Fitting an antibody to a helix-turn-helix protein

How does an antibody grip a surface where greasy side chains lie among charged ones, and helices give way to loops? It must cover the hydrophobic groups while finding partners for any polar groups it takes out of water. That is the problem posed by this site on a helix-turn-helix protein from the Terrabacteria group.

Target sequence: MIKSEPRLWLIEKRGANNQQEVASKAGIDRSFYSQIENGSRNPSVNTAKKIAKALNFEWTLFFNQYGGDRQQ

Starting antibody Fv: VH: EVQLVESGGGLVQPGGSLKLSCAASGFTFSDYYMNWVRQAPGKGLEWVARILIKQLNYDTYYADSVKDRFTISRDDSKNTAYLQMNNLKTEDTAVYYCARTDNPRSYNLDYWGQGTLVTVSS VL: QTVVTQEPSLTVSPGGTVTLTCGSSTGAAEDRYLANWVQQKPGQAPRGLIGSLNKRSSGTPARFSGSLLGGKAALTLSGVQPEDEAEYYCLLWVVGSTVFGGGTKLTVL

In silico complex, binder last:
């Protein structure tokens, strides 16, 4: 059963790195990163900035309806 | 009205190169991932490439069949996506469509252009 | 490599109900909730119908619905119209790629 929409753009940015590598680089718990990635949790602004720095993207992507896109 | 218009198709010999353009209008182009999808005569659809948005560093992805030969790019100031095709093979003969990704949560290719024909023949 | 499988052809009477299915060789149903459907009428460019399993694109008639059926994505057409005669492609988003099925030719008789 899917309870939330996974952040597939984030999964693509992670690429070949495992979740632990990204979580360590961002200074957060791996299970928390996993919840952010699968969409069951939203990051705080500070956490979003840390993940975005670790994976090299703009942190605001976590907080707008675009999520890397836009609905009509 | 959302519109996508492909251009740059034509006849080319094997080993040749061609650059396709996709001019977009009617939406905020820079907010959308762009894709190229091809359809060989009488065949189904085959995804070719995707380019992401500036916030995702314009990351690119390619089908294995075209990797290292094709390069997708975009110019957000011109509302245009491109497909540079090098070392073309007869198997690359197809109508090439550009299409936008609806959004990451839907991931559908909601609007498509009318296509441009690329023929690779001796 | 992921293979996406669809019925090659189906026939339905006007006003009838038909269900198209979309199966994946990898079989992971939760990841396959991101199935998408594209319609291509003869001689025309494709258009998006449904994304993320069940979210209608702009302009998609309400008679089109998406669901998960026995581990496969399903497109159901209720109250089929003659203009629905087309080829329907399922596509799956996967990490670093997108994979189309072979398409289902729907004939409305």
């Amino acid at each position: 059963m899917i309870k939330s929409e996974p952040r597939l753009w984030l999964i693509e940015k992670r690429g070949a790195n495992n979740q632990q590598e990204v979580a360590s680089k961002a200074g957060i718990d791996r299970s928390f990163y996993s919840q952010i990635e699968n969409g069951s949790r939203n990051p705080s602004v500070n956490t979003a900035k840390k993940i975005a720095k670790a994976l090299n993207f703009e942190w605001t992507l976590f907080f707008n309806q675009y999520g890397g896109d836009r609905q009509q | 009205e959302v519109q996508l218009v492909e251009s740059g198709g034509g006849l080319v010999q094997p080993g040749g190169s061609l650059k396709l353009s996709c001019a977009a209008s009617g939406f905020t182009f820079s907010d959308y991932y762009m894709n190229w999808v091809r359809q060989a005569p009488g065949k189904g659809l085959e995804w070719v490439a995707r380019i992401l948005i500036k916030q995702l560093n314009y990351d690119t992805y390619y089908a294995d069949s075209v990797k290292d030969r094709f390069t997708i790019s975009r110019d957000d100031s011109k509302n245009t996506a491109y497909l540079q095709m090098n070392n073309l093979k007869t198997e690359d003969t197809a109508v090439y469509y550009c299409a936008r990704t609806d959004n990451p949560r839907s991931y559908n290719l909601d609007y498509w252009g009318q296509g441009t024909l690329v023929t690779v023949s001796s | 490599q992921t293979v996406v499988t669809q019925e090659p052809s189906l026939t339905v009477s006007p006003g009838g109900t038909v269900t198209l299915t979309c199966g994946s060789s990898t079989g992971a149903a939760e990841d396959r909730y991101l199935a998408n459907w594209v319609q291509q009428k003869p001689g025309q460019a494709p258009r998006g119908l449904i994304g993320s399993l069940n979210k209608r694109s702009s302009g998609t008639p309400a008679r089109f619905s998406g669901s998960l059926l026995g581990g496969k994505a399903a497109l159901t057409l209720s109250g089929v119209q003659p203009e629905d005669e087309a080829e329907y492609y399922c596509l799956l988003w996967v990490v670093g790629s997108t994979v189309f099925g072979g398409g289902t030719k729907l004939t409305v008789l």

All structures and binding outcomes here are computational estimates, and none has been measured. Binder residues are marked VH or VL, and unmarked residues belong to the target. Numbering runs sequentially along each chain, not by an antibody scheme. Each mutant is made from, and compared with, the best design so far, called the parent.

What happens on changing VH arginine 50 to tyrosine and VL valine 95 to alanine?

Prediction: The mutant is far inferior by the score, with no reliable binding arrangement. In the parent, VH Arg50 of CDR-H2 forms a salt bridge with Glu12, while VL Val95 only grazes the target. Losing the positive charge is a plausible cause, though the two changes are not separated.

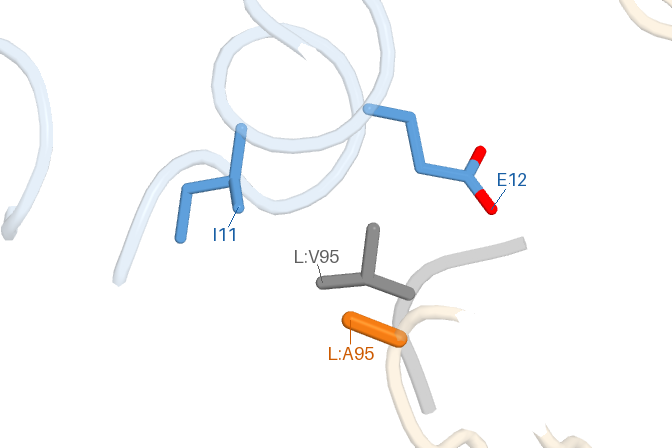
VL valine 95 to alanine, overlaid on the parent's pose, with the old side chain gray, the new one orange and target Ile11 and Glu12 blue. The close-ups each come from a single predicted structure, whose polar contacts are dashed; the description keeps to bonds found in a majority of the models.

What about VH aspartate 31 to glutamate, VH tyrosine 107 to lysine and VL tryptophan 93 to arginine?

Prediction: Predicted affinity is lower, and the mutant cannot be placed with confidence. The parent's VH Asp31 rests on Tyr66, and both aromatic rings cover Leu8, with VH Tyr107 also hydrogen bonding to the backbone of Leu8 and Trp9. Flexible, charged side chains probably make poor covers for a leucine.

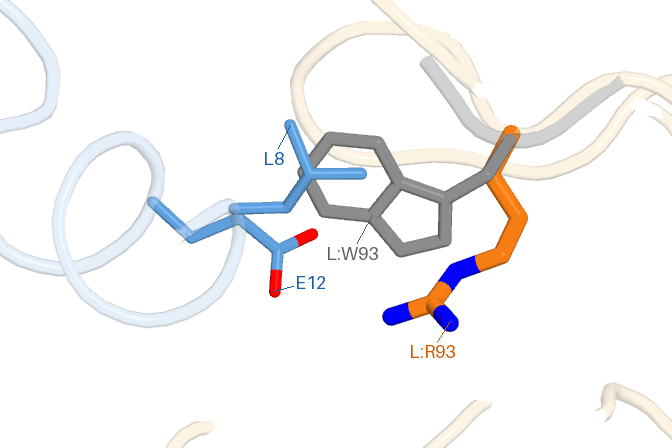
VL tryptophan 93 to arginine, overlaid on the parent's pose near Leu8 and Glu12.

How does the binder fare with VH asparagine 57 to arginine and VH asparagine 103 to aspartate?

Prediction: The pair is predicted to be advantageous and is carried forward. VH Arg57 keeps a hydrogen bond to Asn56, loses the one to its backbone, and reaches across Phe57 to form a salt bridge with Glu58. VH Asp103 merely brushes Gly67, so the arginine's length and charge seem the likelier explanation.

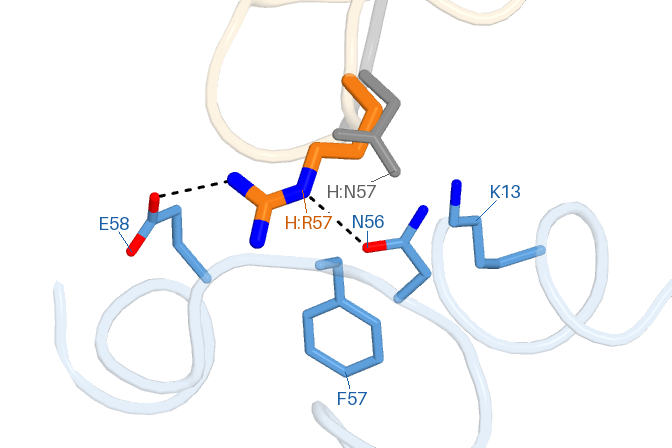
VH asparagine 57 to arginine, beside Lys13, Asn56, Phe57 and Glu58.

What follows from VH arginine 57 to histidine with VL tryptophan 93 to lysine?

Prediction: Predicted affinity is much lower, and no dependable complex emerges. Histidine is shorter than arginine and mostly neutral, so it is unlikely to keep the Glu58 salt bridge. Lysine lacks the broad ring that lies against Leu8, Ile11 and Glu12. Either loss could matter.

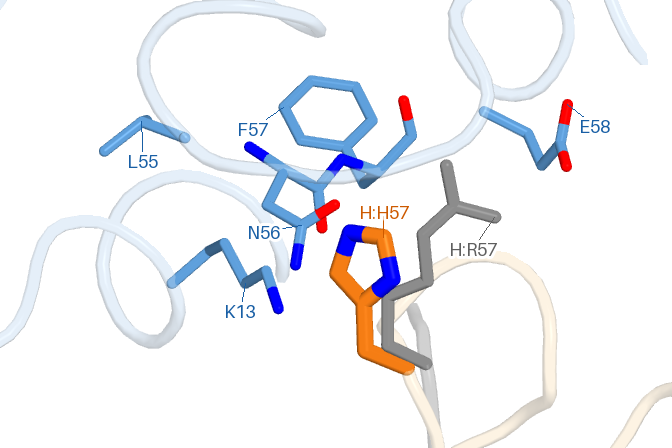
VH arginine 57 to histidine, overlaid on the parent's pose near Asn56, Phe57 and Glu58.

What if VH arginine 57 returns to asparagine, and VH proline 104 changes to threonine?

Prediction: This mutant is inferior by the score. VH Asn57 regains its bond to the Asn56 backbone but gives up Phe57 and Glu58. In CDR-H3, VH Thr104 keeps the proline's contact with Trp9 and loses Gly67. The result fits a useful role for the salt bridge without isolating it.

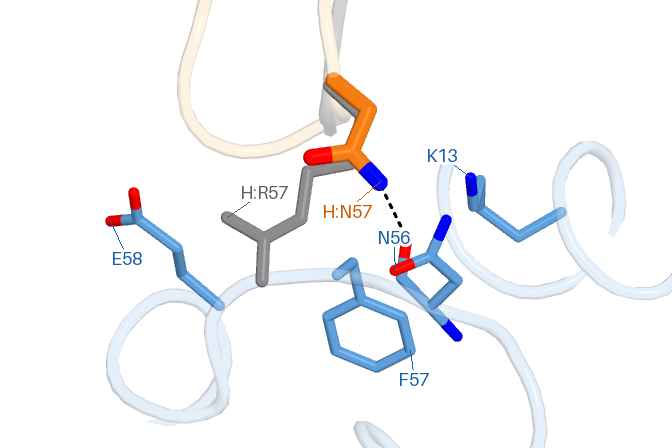
VH arginine 57 to asparagine, beside Asn56, Phe57 and Glu58.

How about VH proline 104 to serine with VL valine 95 to proline?

Prediction: Predicted affinity is higher, and this becomes the parent. VH Ser104 still meets Trp9 and Gly67, and adds a hydrogen bond to the Gly68 backbone, while VH Arg105 settles against Glu5. VL Pro95 stays at the fringe. Serine, which unlike proline can donate hydrogen bonds, may suit the exposed backbone of this glycine-containing loop.

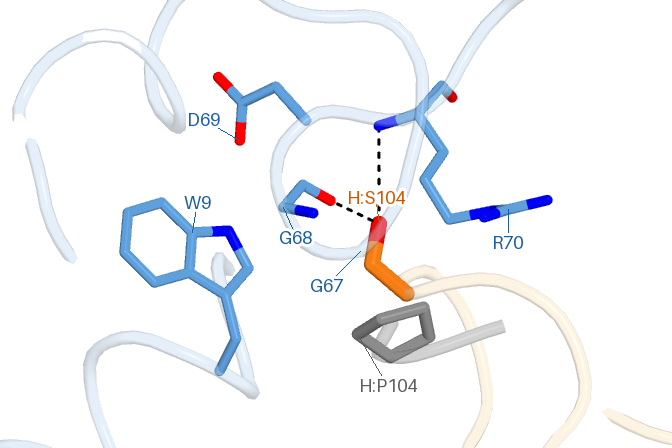
VH proline 104 to serine, beside Trp9 and the loop from Gly67 to Arg70.

What comes of VH aspartate 103 to tyrosine, VH serine 106 to glycine and VL tyrosine 33 to leucine?

Prediction: The combination is predicted to be damaging. VH Tyr103 trades Arg70 for Trp9 and Leu61, and VH Gly106 hardly reaches Leu8. VL Leu33 loses the tyrosine's contacts with Ser4, Glu5 and Pro6, and the salt bridges from VH Arg105 and VL Lys55 to Glu5 disappear. These losses may outweigh both the new packing and a new bridge from VH Asp31 to Arg70.

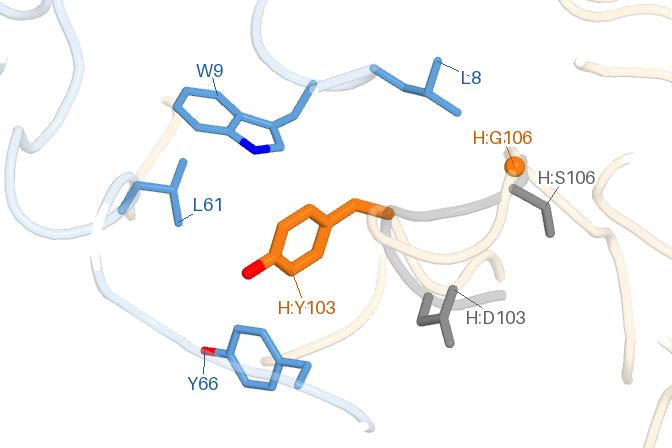
VH aspartate 103 to tyrosine and VH serine 106 to glycine near Leu8, Trp9 and Leu61, with the parent overlaid on the mutant's pose.

What is the effect of VH tyrosine 107 to asparagine and VL proline 95 to histidine?

Prediction: By the score the mutant is far inferior, and its placement is uncertain. The parent's VH Tyr107 covers Leu8 and hydrogen bonds to Glu12, and asparagine is probably too small to do both. A bulkier side chain at VL position 95 could also interfere.

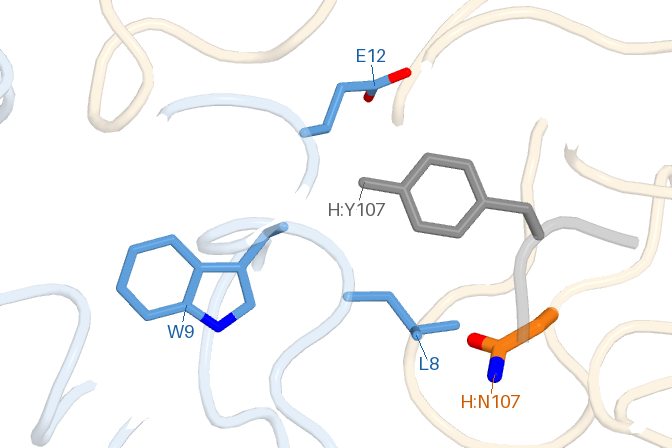
VH tyrosine 107 to asparagine, overlaid on the parent's pose near Leu8, Trp9 and Glu12.

What about VH glutamine 55 to glutamate, VH aspartate 103 to glutamine and VH serine 104 to threonine?

Prediction: Predicted affinity is much lower. VH Glu55 keeps the backbone hydrogen bond with Glu58 but brings two acids together, which may be unfavorable. VH Gln103 loses Arg70, and VH Thr104 leans on that arginine instead of Trp9, Gly67 and Gly68. Nearby CDR-H3 bonds to Glu5 and Glu12 also go.

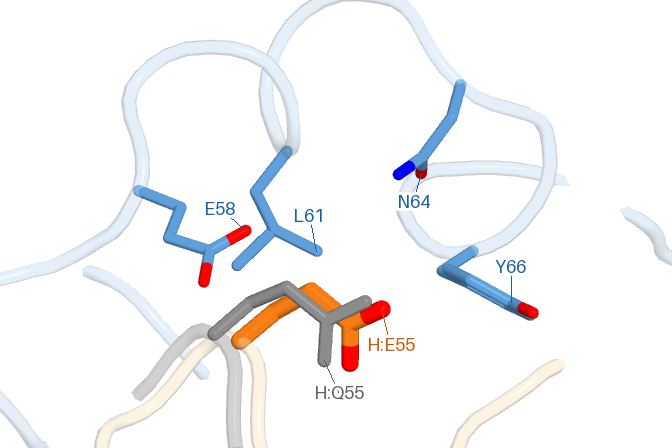
VH glutamine 55 to glutamate, beside Glu58, Leu61, Asn64 and Tyr66.

How do VH glutamine 55 to proline, VH aspartate 103 to tyrosine and VL tyrosine 33 to leucine fare together?

Prediction: They are predicted to be tolerated, scoring about level with the parent, which stays. VH Pro55 preserves the backbone bond to Glu58 and the contact with Leu61. The binder shifts, however, and neither VH Tyr103 nor VL Leu33 holds a steady contact. The contacts do not explain why this costs so little.

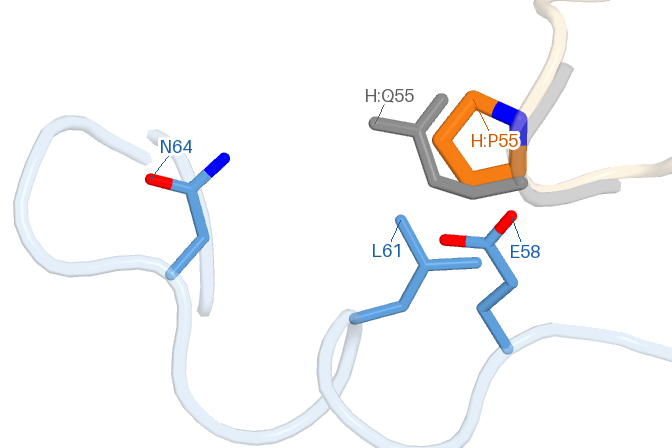
VH glutamine 55 to proline, beside Glu58, Leu61 and Asn64.

What happens with VH glutamine 55 to leucine and VL serine 97 to lysine?

Prediction: The mutant is inferior by the score. VH Leu55 makes the same contacts with Glu58 and Leu61, and VL Lys97 only skims Glu12, as the serine does. The cost may be indirect, since VH Leu56 loses its backbone hydrogen bond to Lys13 and VH Arg105 no longer lies against Glu5.

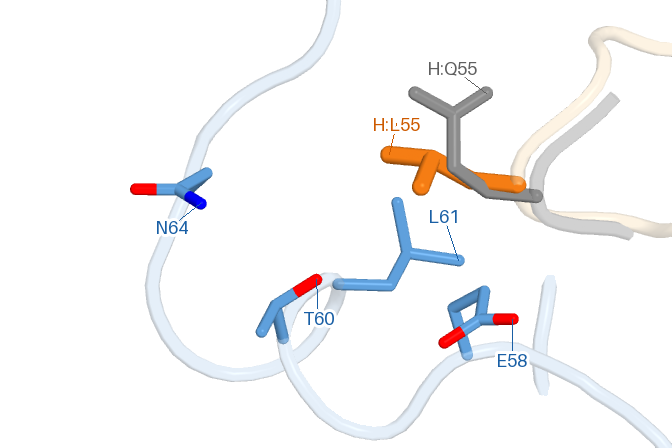
VH glutamine 55 to leucine, beside Glu58, Thr60, Leu61 and Asn64.

What if VH leucine 56 changes to glutamate and VH arginine 57 to tyrosine?

Prediction: This is predicted to be severely damaging, and no trustworthy pose is found. The parent's VH Leu56 nestles among Trp9, Lys13, Phe57 and Leu61, a largely hydrophobic setting where burying a carboxylate should be costly. The tyrosine also removes the charge that pairs with Glu58.

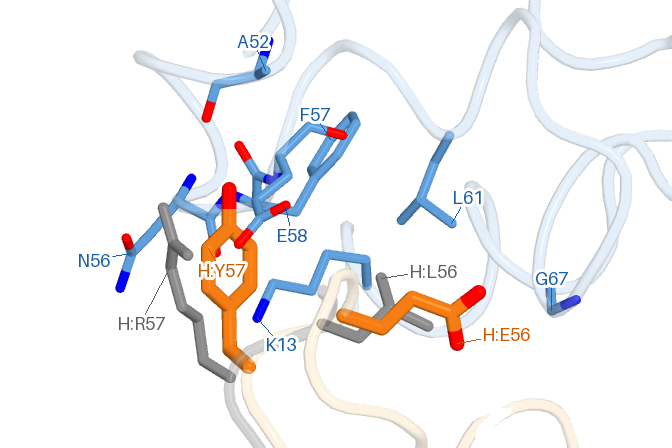
VH leucine 56 to glutamate and VH arginine 57 to tyrosine, overlaid on the parent's pose near Lys13, Phe57, Glu58 and Leu61.

What results from VH arginine 50 to lysine, VH glutamine 55 to proline and VH aspartate 103 to tyrosine?

Prediction: The mutant is superior by the score and becomes the parent. VH Lys50 keeps the Glu12 salt bridge, and VH Pro55 the Glu58 backbone bond. VH Tyr103 leaves Arg70 for Trp9 and Leu61, and VH Tyr107 bonds to the Trp9 backbone, though CDR-H3 loses its links to Gly68 and Glu5. Hydrophobic packing may help, but VH Tyr103 also appears in an inferior mutant and a level one, so its value seems to depend on context.

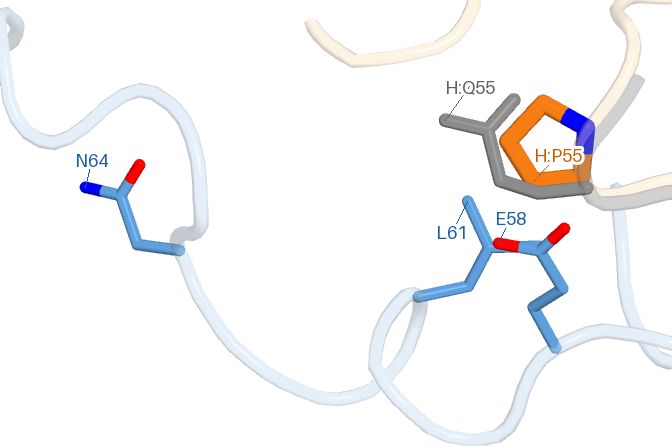
VH glutamine 55 to proline, with Glu58, Leu61 and Asn64.

How about VH leucine 56 to tyrosine and VH arginine 57 to methionine?

Prediction: Predicted affinity is far lower, without a credible docked structure. Tyrosine may be too bulky for the leucine's niche between Trp9, Phe57 and Leu61. Methionine has much of arginine's reach but cannot form its salt bridge with Glu58.

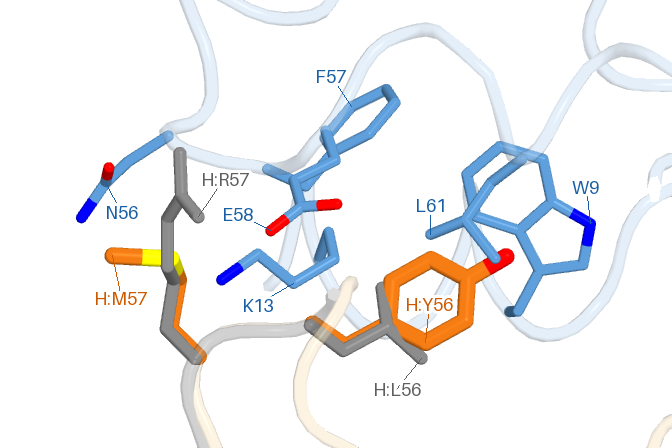
VH leucine 56 to tyrosine and VH arginine 57 to methionine, overlaid on the parent's pose near Trp9, Phe57, Glu58 and Leu61.

What follows from VH arginine 105 to lysine, VL tyrosine 33 to methionine and VL tryptophan 93 to arginine?

Prediction: The set is predicted to be strongly damaging. VL Arg93 abandons Leu8 and Glu12, keeping Ile11 and bonding to the Gly15 backbone. The binder shifts, and VH Tyr61 and VL Gly96 also lose Glu12, although VH Leu52 now meets it. Neither VH Lys105 nor VL Met33 keeps contact around Glu5. Every mutant so far that puts a positive charge at VL position 93 scores lower, which suggests the ring matters.

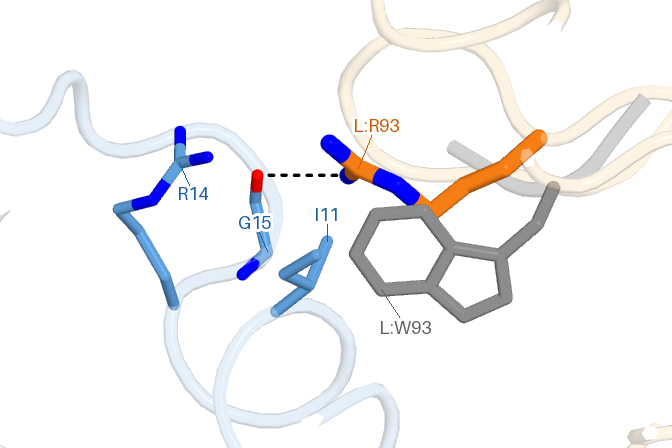
VL tryptophan 93 to arginine near Ile11, Arg14 and Gly15, with the parent overlaid on the mutant's pose.

What about VH aspartate 31 to asparagine, VL tyrosine 33 to leucine and VL serine 57 to leucine?

Prediction: Predicted affinity is higher, and all three are kept. Where the parent's aspartate has no stable contact, VH Asn31 lies against Tyr66 and Gly67 and hydrogen bonds to the backbone of Tyr66 and Gly68. Its CDR-H1 neighbors VH Thr28 and VH Tyr32 engage Asp69 and Gly68, respectively. VL Leu33 retains only Pro6, and VL Leu57 makes no lasting contact. The amide, able to donate as well as accept hydrogen bonds, is a plausible contributor, but it is not tested alone.

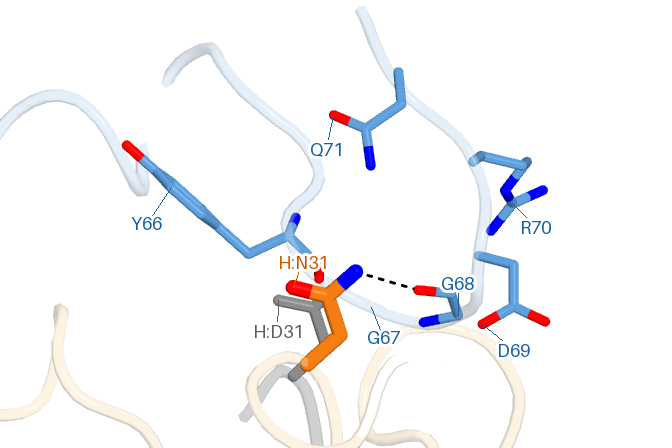
VH aspartate 31 to asparagine, beside the loop from Tyr66 to Gln71.

This last mutant is the best overall, far superior to the start by the score. It carries VH Asn31, VH Lys50, VH Pro55, VH Arg57, VH Tyr103 and VH Ser104, with VL Leu33, VL Leu57 and VL Pro95.

Final sequence: VH: EVQLVESGGGLVQPGGSLKLSCAASGFTFSNYYMNWVRQAPGKGLEWVAKILIKPLRYDTYYADSVKDRFTISRDDSKNTAYLQMNNLKTEDTAVYYCARTDYSRSYNLDYWGQGTLVTVSS VL: QTVVTQEPSLTVSPGGTVTLTCGSSTGAAEDRLLANWVQQKPGQAPRGLIGSLNKRLSGTPARFSGSLLGGKAALTLSGVQPEDEAEYYCLLWVPGSTVFGGGTKLTVL

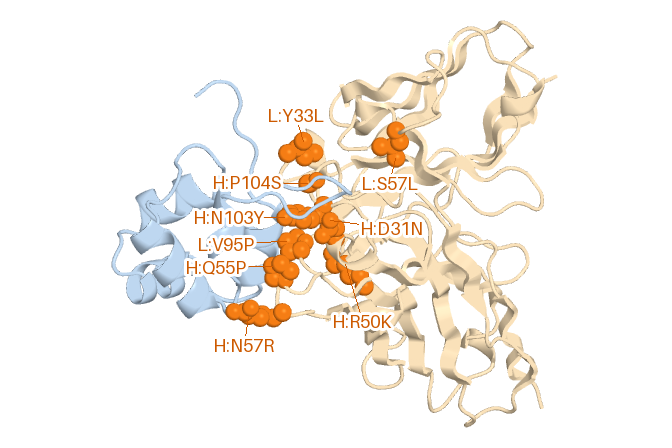
The final complex, with the target pale blue, the binder pale orange and side chains that differ from the start as orange spheres.

So what does this target want from a binder? Because the changes come in groups, each preference is an inference. On the helices, the predictions favor aromatic rings at VL 93 and VH 107 over Leu8, and leucine at VH 56 against Trp9 and Leu61. Around these they favor complementary charges: lysine or arginine at VH 50 for Glu12, and arginine at VH 57 for Glu58. The final model also pairs VH Asp59 with Lys13 and VL Lys55 with Glu5, though neither is varied.

Along the loop from Gln65 to Arg70, the predictions favor hydrogen bond partners such as VH Asn31, VH Ser104 and VH Tyr103, the last also covering Trp9. VH position 55 bonds to Glu58 through its backbone and accepts glutamine or proline, whereas mutants with glutamate or leucine there score lower. The predictions argue against swapping the rings over Leu8 for charged or small polar side chains, putting an acid or a bulky ring at VH 56, or leaving Glu12 or Glu58 without a positive partner.